# Shaping a nanobody against DNA protection during starvation protein

The target was DNA protection during starvation protein from Bacilli.

Target sequence: MKTINSVDTKEFLNHQVANLNVFTVKIHQIHWYMRGHNFFTLHEKMDDLYSEFGEQMDEVAERLLAIGGSPFSTLKEFLENASVEEAPYTKPKTMDQLMEDLVGTLELLRDEYKQGIELTDKEGDDVTNDMLIAFKASIDKHIWMFKAFLGKAPLE

Starting nanobody, numbered sequentially along the chain: QVQLVESGGGLVQAGGSLRLACIASGRGFRAFSMAWFRQAPGKEREFVAAISRSGESTYYGESVKGRFTISRDNAKNTVYLQMNRLKPEDTAVYFCAATRLFRIDDLTPSDFDFWGQGTQVTVSS

Predicted complex (target, then binder):
């Protein structure tokens, strides 16, 4: 029987610290380089996402500290440990291409948070479990909304 | 995309030891939990051992518990399997595999997205 301070939960949270740091950089890249239809609305939406995922990042890192872990805290650590991928902006992308990349990253996070919810439920870590459920619910809503922008049905 | 290459297989006498290595190339080695599986002729792949991303958690199949040790060196993108007190029943092709799952218990081959080509281990009686 595992305790709420198991290595699995700490490792999961720290992986998300890395993911969310790389993701906020990706959100800024999209924010700065987006062009075309719906620019004003989507440009503002990127600010909202940056703020939201910055808050998620801080809450994840502080929960990790609260259960005795040590957050990654350097750019090298974030890049080496994240599942979220990044690349330089070297060729123009359409708004649809940028939003497709954004959705793909949100789906990656959703799938990992689902695993974290299962992990923390098995370990009896109710506080981390509750936090991840709330964060995943927000991510689910974002995926739906951006897929709708792309003209896709909710389950496509 | 991660690519996995196993090495260190060979012929060894019963009671002997062997150390397998699995070198990952490509990006994101630290974002994977890693495992070893083995497959004897005519049998399905059998779970051997798994290790978490940090290397701090491990899980072993019942037939190898106490004899085999999985470890990883994240600086070298390498996973190891130290096999001690080898038995003829350990004869198999050993495969390294990578998964994005965080759990390392109750793993089956379908949980893994990336596989090495395998390395033969033969234990003579």
């Amino acid at each position: 029987m595992k305790t709420i301070n198991s290595v699995d939960t700490k490792e999961f949270l720290n992986h998300q610290v890395a993911n969310l740091n790389v993701f906020t950089v990706k959100i800024h890249q999209i924010h700065w380089y987006m062009r075309g239809h719906n620019f004003f609305t989507l440009h503002e939406k990127m600010d909202d996402l940056y703020s939201e995922f910055g808050e998620q990042m801080d809450e994840v890192a502080e929960r990790l500290l609260a259960i005795g872990g040590s957050p990654f805290s350097t750019l090298k650590e974030f890049l080496e440990n994240a599942s979220v991928e990044e690349a330089p902006y070297t060729k123009p992308k359409t708004m649809d291409q940028l939003m497709e990349d954004l959705v793909g990253t949100l789906e990656l996070l959703r799938d990992e948070y689902k695993q974290g919810i299962e992990l923390t439920d098995k370990e009896g870590d109710d506080v981390t479990n509750d936090m991840l459920i709330a964060f995943k619910a927000s991510i689910d809503k974002h995926i739906w909304m951006f897929k709708a922008f792309l003209g896709k049905a909710p389950l496509e | 995309q991660v690519q996995l290459v196993e090495s260190g297989g060979g012929l060894v006498q019963a009671g002997g030891s062997l150390r397998l290595a699995c070198i990952a190339s490509g990006r994101g080695f630290r974002a994977f939990s890693m495992a070893w599986f083995r497959q004897a002729p005519g049998k399905e792949r059998e779970f051997v051992a798994a290790i978490s991303r940090s290397g701090e958690s491990t899980y072993y199949g019942e037939s190898v518990k106490g004899r085999f040790t999985i470890s990883r060196d994240n600086a070298k993108n390498t996973v190891y399997l130290q096999m001690n007190r080898l038995k003829p029943e350990d004869t198999a092709v050993y495969f390294c595999a990578a998964t994005r799952l965080f759990r390392i218990d109750d793993l089956t081959p379908s949980d893994f997205d990336f596989w090495g080509q395998g390395t033969q281990v033969t234990v003579s009686s």

Nothing was measured in the laboratory; all structures and effects on binding were computed predictions.

## CDR1 and its neighbouring loops

Design 1 changed the binder's alanine 31 to lysine, arginine 53 to tyrosine, leucine 101 to valine and phenylalanine 102 to leucine. Ala31 had grazed target His15 and Asn81 through Ser83, Arg53 had held target Glu11, and Leu101 had brushed target Gln115. Phe102 had nestled against target Phe12, His15, Glu112 and Gln115, with a backbone hydrogen bond to the last. Scoring these swaps suggested far poorer binding, so the starting sequence remained the incumbent. The variant could not be placed reliably, and no single swap could be blamed.

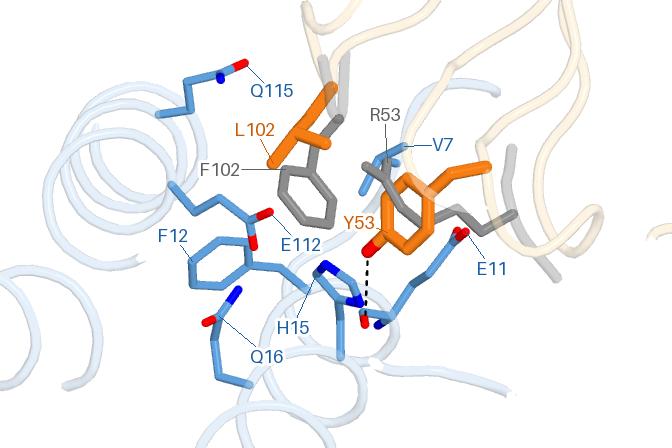
Phenylalanine 102 to leucine and arginine 53 to tyrosine, with old side chains gray, new ones orange, and target residues including Glu11, Phe12 and His15 blue. Dashes in these pictures mark polar contacts in a single prediction; some don't hold up in repeat predictions, and the text doesn't count them.

Design 2 changed alanine 31 to leucine and leucine 101 to serine, both sites of only glancing contact. Predicted affinity fell below the incumbent's. Leu31 pressed against target Asn81 and Ala82, and Ser101 still brushed Gln115, but the binder's Arg30, Arg53 and Ser57 lost contacts. The bulkier residue at 31 may have nudged the other loops out of place.

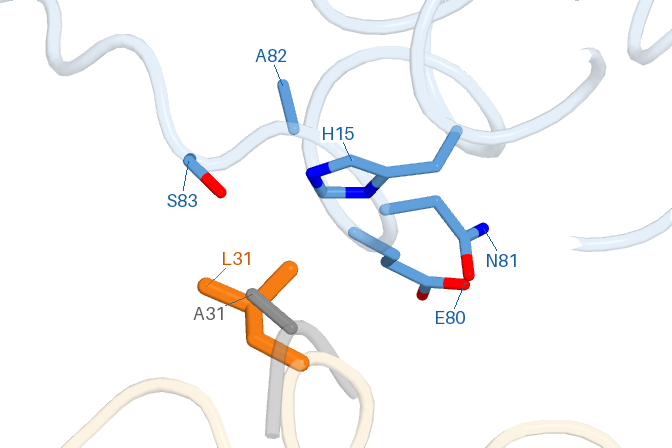
Alanine 31 to leucine beside target His15, Asn81 and Ala82.

Design 3 changed alanine 31 to glutamine and glutamate 56, which had rested on target Val7, to phenylalanine. The modelled complex was far less stable. Both new residues kept their predecessors' contacts, although binder Ser54 lost its backbone hydrogen bond to target Glu11. The contacts did not explain so large a decline.

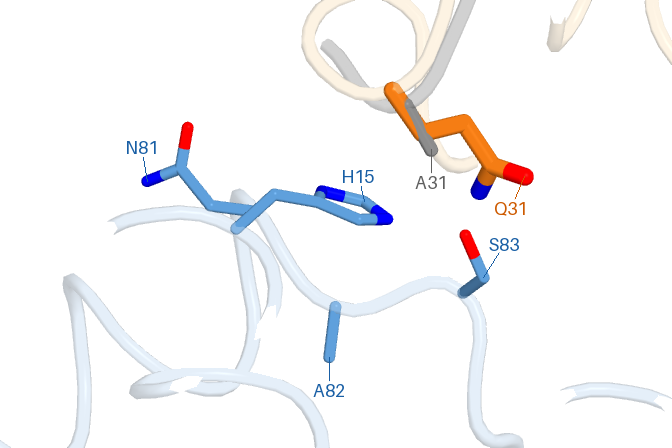
Alanine 31 to glutamine near target His15 and Asn81 through Ser83.

Design 4 changed alanine 31 to serine and arginine 103, which had no lasting target contact, to isoleucine. The calculation suggested better binding, and this became the incumbent. Ser31 still touched the target only lightly, while Ile103 settled against target Glu118 and Leu119. Isoleucine plausibly suited the nonpolar parts of those side chains, though neither swap was tested alone.

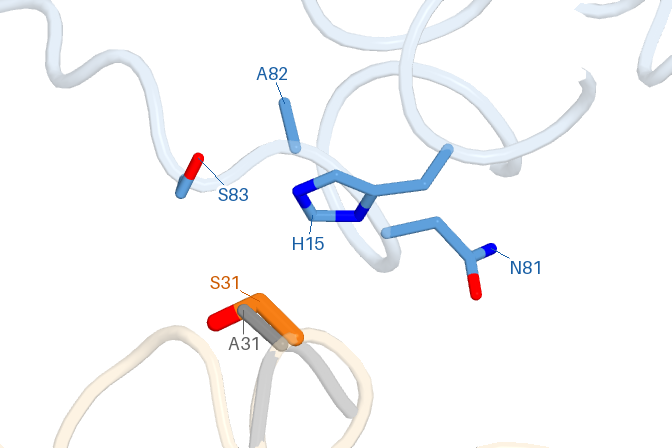
Alanine 31 to serine near target His15 and Asn81 through Ser83.

## CDR3 and the target helices

Design 5 changed phenylalanine 102 to tyrosine, at the site beside target Phe12 and His15, and aspartate 105 to histidine. Asp105 had formed a salt bridge with target Lys122. The binder showed a large predicted loss of affinity and had no dependable pose. The added hydroxyl may have fitted poorly, or the missing negative charge may have mattered.

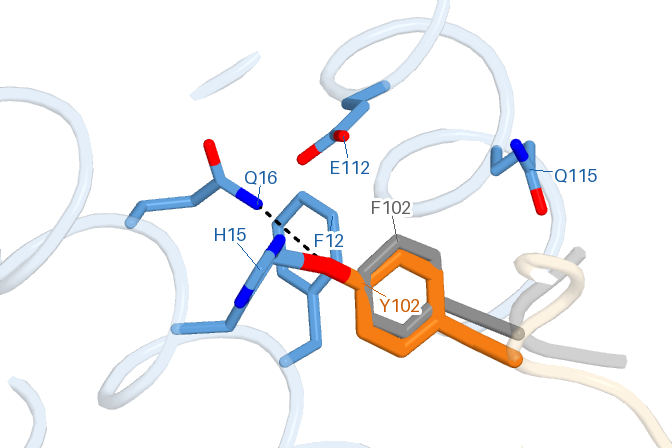
Phenylalanine 102 to tyrosine among target Phe12, His15, Glu112 and Gln115.

Design 6 changed arginine 100 to lysine and the closely packed phenylalanine 102 to tryptophan. Arg100 had skimmed target Ser83, Leu108 and Gln115. Following these swaps, the complex was predicted to be less stable. Trp102 kept most of the old contacts but traded target Glu112 for Glu11, and the binder shifted. CDR2 gained hydrogen bonds to target Asp8, while Arg30 lost its hold on target Glu80 and Asn81, including a salt bridge. The larger ring probably needed more room than the original pose allowed.

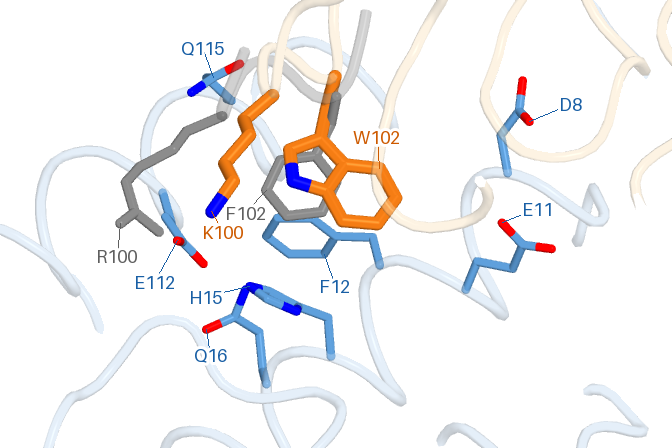
Phenylalanine 102 to tryptophan and arginine 100 to lysine, with target Glu11, Phe12, His15 and Gln115.

Design 7 changed arginine 100 to asparagine, leucine 101 to lysine, aspartate 105 to glutamate and the binder's phenylalanine 112 to alanine. The first two had grazed target Gln115, Asp105 had paired with target Lys122, and Phe112 had made no persistent contact. Scoring suggested better binding, making this the new incumbent. Asn100 formed a backbone hydrogen bond to Gln115, Glu105 preserved the salt bridge, and binder Tyr59 gained a hydrogen bond to target Asp8. Lys101 and Ala112 added no contacts. The new hydrogen bonds may explain the gain, but the credit belonged to the swaps as a group.

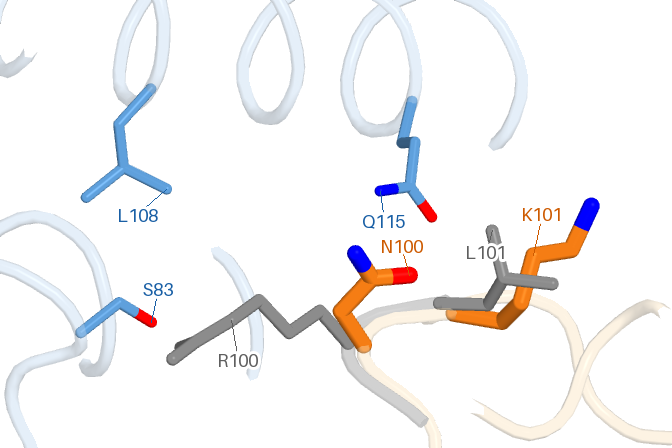
Arginine 100 to asparagine and leucine 101 to lysine, with target Ser83, Leu108 and Gln115.

Design 8 changed asparagine 100 to arginine, lysine 101 to leucine, isoleucine 103 to arginine and glutamate 105 to aspartate. The old residues had lined the target helix from Gln115 to Lys122. Computed affinity dropped relative to the incumbent. Arg100 kept the backbone bond and Leu101 stayed peripheral, but Arg103 lay against target Leu119 and Lys122, bringing positive charges together. Asp105 made no salt bridge, and binder Tyr59 lost its hydrogen bond. Because aspartate had reached Lys122 in design 4, Arg103 seemed a likelier culprit than the shorter acid.

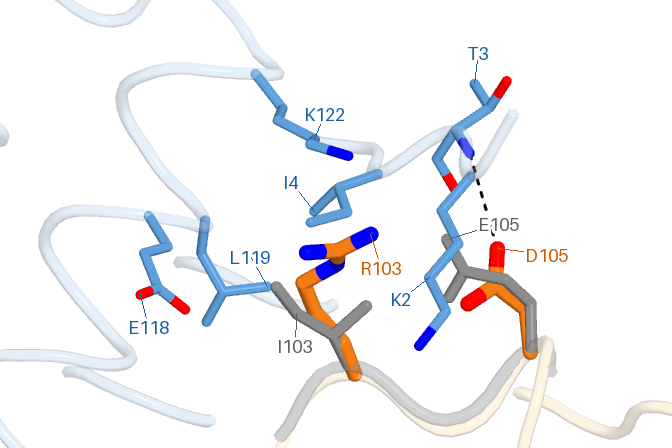
Isoleucine 103 to arginine and glutamate 105 to aspartate, with target Glu118, Leu119 and Lys122.

Design 9 again changed asparagine 100 to arginine, lysine 101 to leucine and isoleucine 103 to arginine, now with serine 57 to threonine. Ser57 had hydrogen-bonded to target Asp8. The modelled complex was less stable than the incumbent's. Thr57 and Arg100 made only faint contacts, and the Tyr59 bond vanished. Arg103 again crowded target Lys122, and even the retained Glu105 lost its salt bridge, supporting the inference that a positive charge at 103 disturbed this patch.

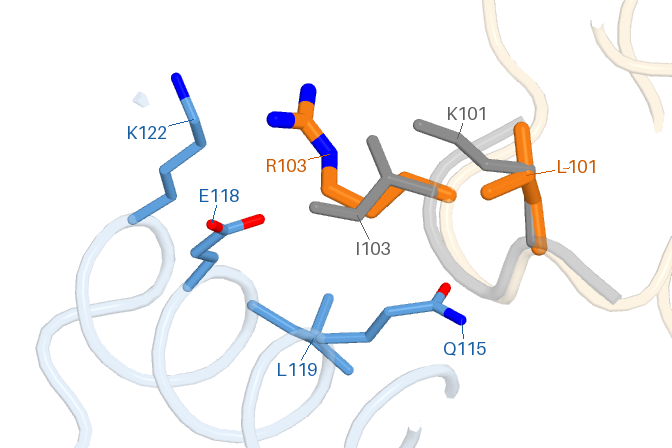
Isoleucine 103 to arginine and lysine 101 to leucine, with target Gln115, Leu119 and Lys122.

## The polar contacts of CDR1 and CDR2

Design 10 changed serine 52 to tyrosine, arginine 53 to glycine, serine 54 to threonine and isoleucine 103 to valine. The CDR2 residues had all hydrogen-bonded to target Glu11, and Ile103 had rested on target Glu118 and Leu119. The prediction was for far poorer binding, and no credible pose emerged. A bulky ring and a flexible glycine could have dismantled the network around Glu11, though valine's share was unknown.

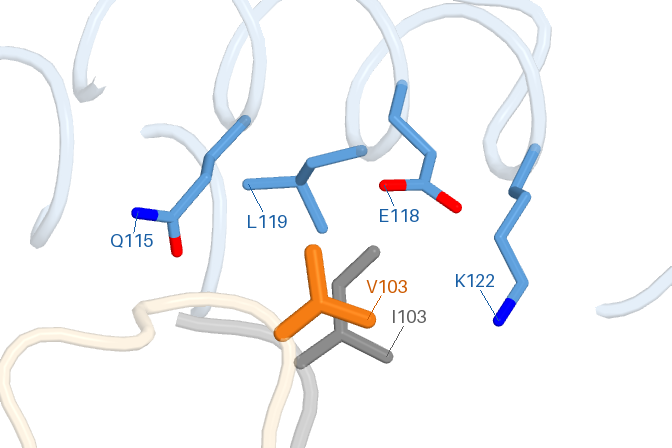
Isoleucine 103 to valine beside target Glu118 and Leu119.

Design 11 changed arginine 27 to histidine, arginine 30 to glutamate, asparagine 100 to serine and phenylalanine 102 to aspartate. Arg27 had leaned on target Glu85, Arg30 had paired with target Glu80, and Asn100 and Phe102 had both bonded to target Gln115. Expected affinity fell steeply, and the binder's position was uncertain. Glu30 would probably repel Glu80, while Asp102 would put a charge where a nonpolar ring had lain, close to target Glu112.

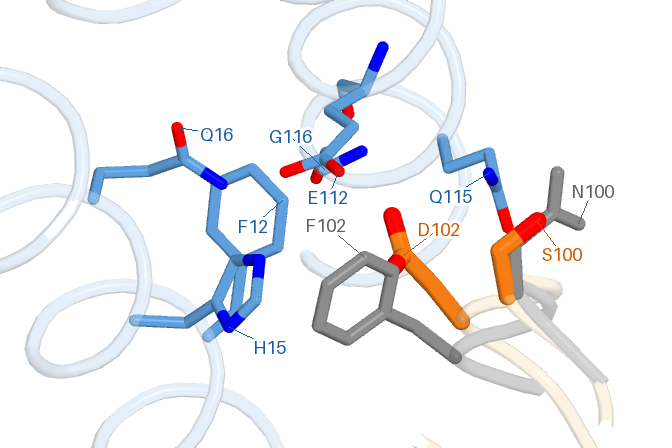
Phenylalanine 102 to aspartate and asparagine 100 to serine, laid onto the earlier pose near target Phe12, His15, Glu112 and Gln115.

Design 12 changed arginine 27 to isoleucine and serine 54 to valine. Arg27 had contacted target Glu85, and Ser54 had made both side-chain and backbone hydrogen bonds with target Glu11. The complex was computed to be less stable. Ile27 lost touch with the target. Val54 lay against Glu11 and kept the backbone bond but had no hydroxyl to offer, and binder Arg53 lost its packing there. Hydrocarbon side chains appeared to be poor partners for these acidic residues.

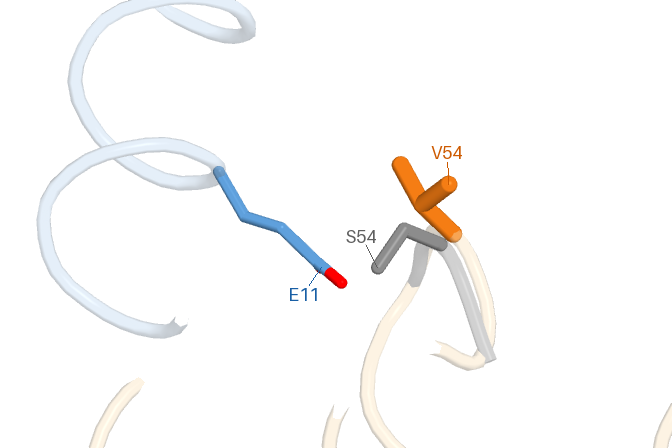
Serine 54 to valine beside target Glu11.

Design 13 changed arginine 30 to glutamate, serine 31 to asparagine, glutamate 56 to phenylalanine and phenylalanine 102 to leucine. The first two had faced target Glu80 and Asn81, Glu56 had met target Val7, and Phe102 had sat against target Phe12 and His15. Scoring suggested far poorer binding, with no trustworthy pose. Charge reversal at 30 and loss of the ring at 102 were plausible causes but could not be separated.

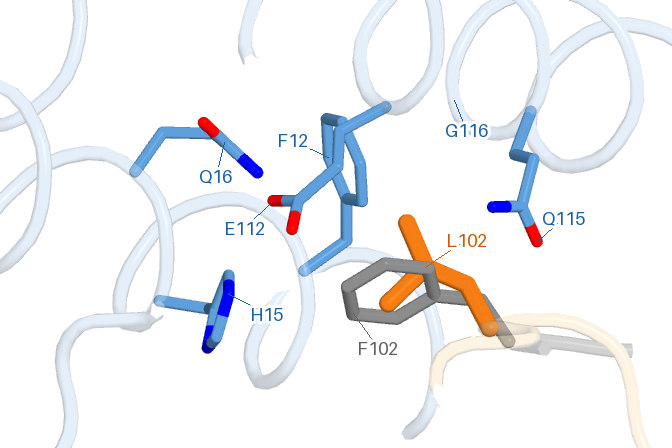
Phenylalanine 102 to leucine, laid onto the earlier pose near target Phe12, His15 and Gln115.

## The surfaces around target Asn81 and Lys122

Design 14 changed serine 31 to threonine, serine 52 to asparagine, asparagine 100 to alanine and isoleucine 103 to tyrosine. Their target partners had included Asn81, Glu11, Gln115 and Leu119, respectively. After these swaps, predicted affinity lay far below the incumbent's. Thr31 pressed on target His15 and Asn81, and Asn52 still bonded to Glu11, but Ala100 lost the backbone bond. Tyr103 lay on target Lys122 instead of Glu118 and Leu119, the Glu105 salt bridge broke, and binder Arg30 no longer packed against target Glu80. Extra bulk seemed to have bought new contacts at the expense of more useful ones.

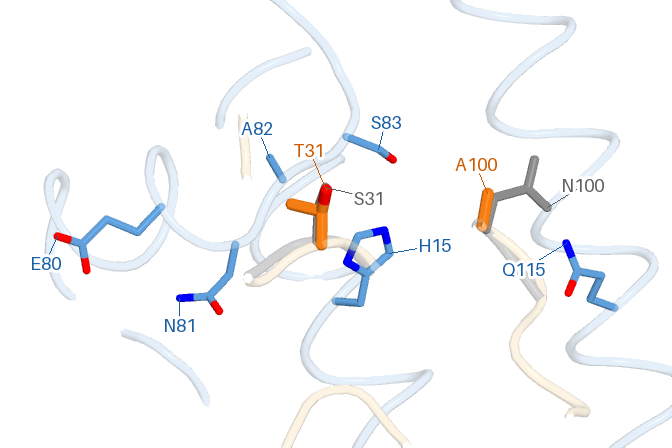
Serine 31 to threonine and asparagine 100 to alanine, with target His15, Asn81 and Gln115.

Design 15 changed lysine 101, which had brushed target Gln115, to arginine, and glutamate 105, the partner of target Lys122, to tryptophan. The modelled complex was less stable. Arg101 remained marginal, while Trp105 spread over target Leu119 and Lys122. That packing apparently did not repay the lost salt bridge.

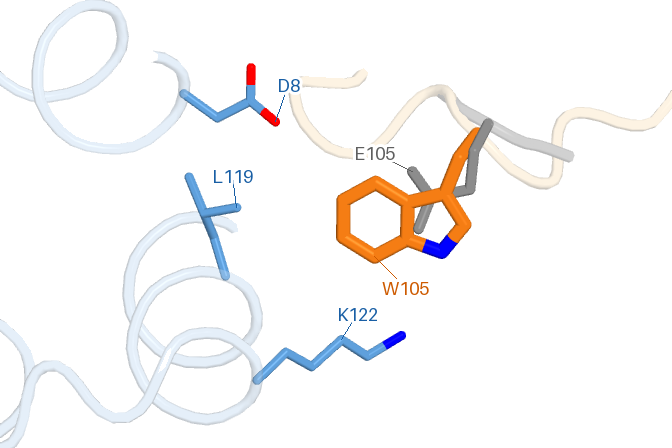
Glutamate 105 to tryptophan, with target Asp8, Leu119 and Lys122.

## The interface as a whole

Design 7 was the best overall and was predicted to bind far better than the start. It carried Ser31 and Ile103 from design 4, together with Asn100, Lys101, Glu105 and Ala112.

Final sequence: QVQLVESGGGLVQAGGSLRLACIASGRGFRSFSMAWFRQAPGKEREFVAAISRSGESTYYGESVKGRFTISRDNAKNTVYLQMNRLKPEDTAVYFCAATNKFIIEDLTPSDADFWGQGTQVTVSS

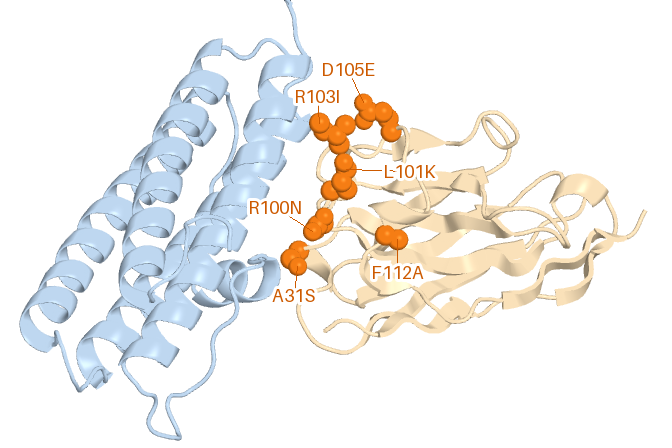
The final complex, with the target pale blue, the binder pale orange and side chains that differ from the start as orange spheres.

The predictions favored a CDR3 with phenylalanine at 102 against target Phe12 and His15, isoleucine at 103 against target Glu118 and Leu119, an acid at 105 for target Lys122, and asparagine at 100 beside target Gln115. In CDR2 they favored small hydrogen-bond donors at 52, 54 and 57, supported by Arg53 and Tyr59, facing target Asp8 and Glu11. In CDR1 they favored arginines at 27 and 30 for target Glu85 and Glu80, and a small residue at 31.

Designs fared worse in the predictions when they replaced Phe102, put anything larger than serine at 31, placed arginine or tyrosine at 103, or gave up salt bridges and hydrogen bonds for nonpolar bulk. Since every design combined swaps, each of these preferences remained an inference.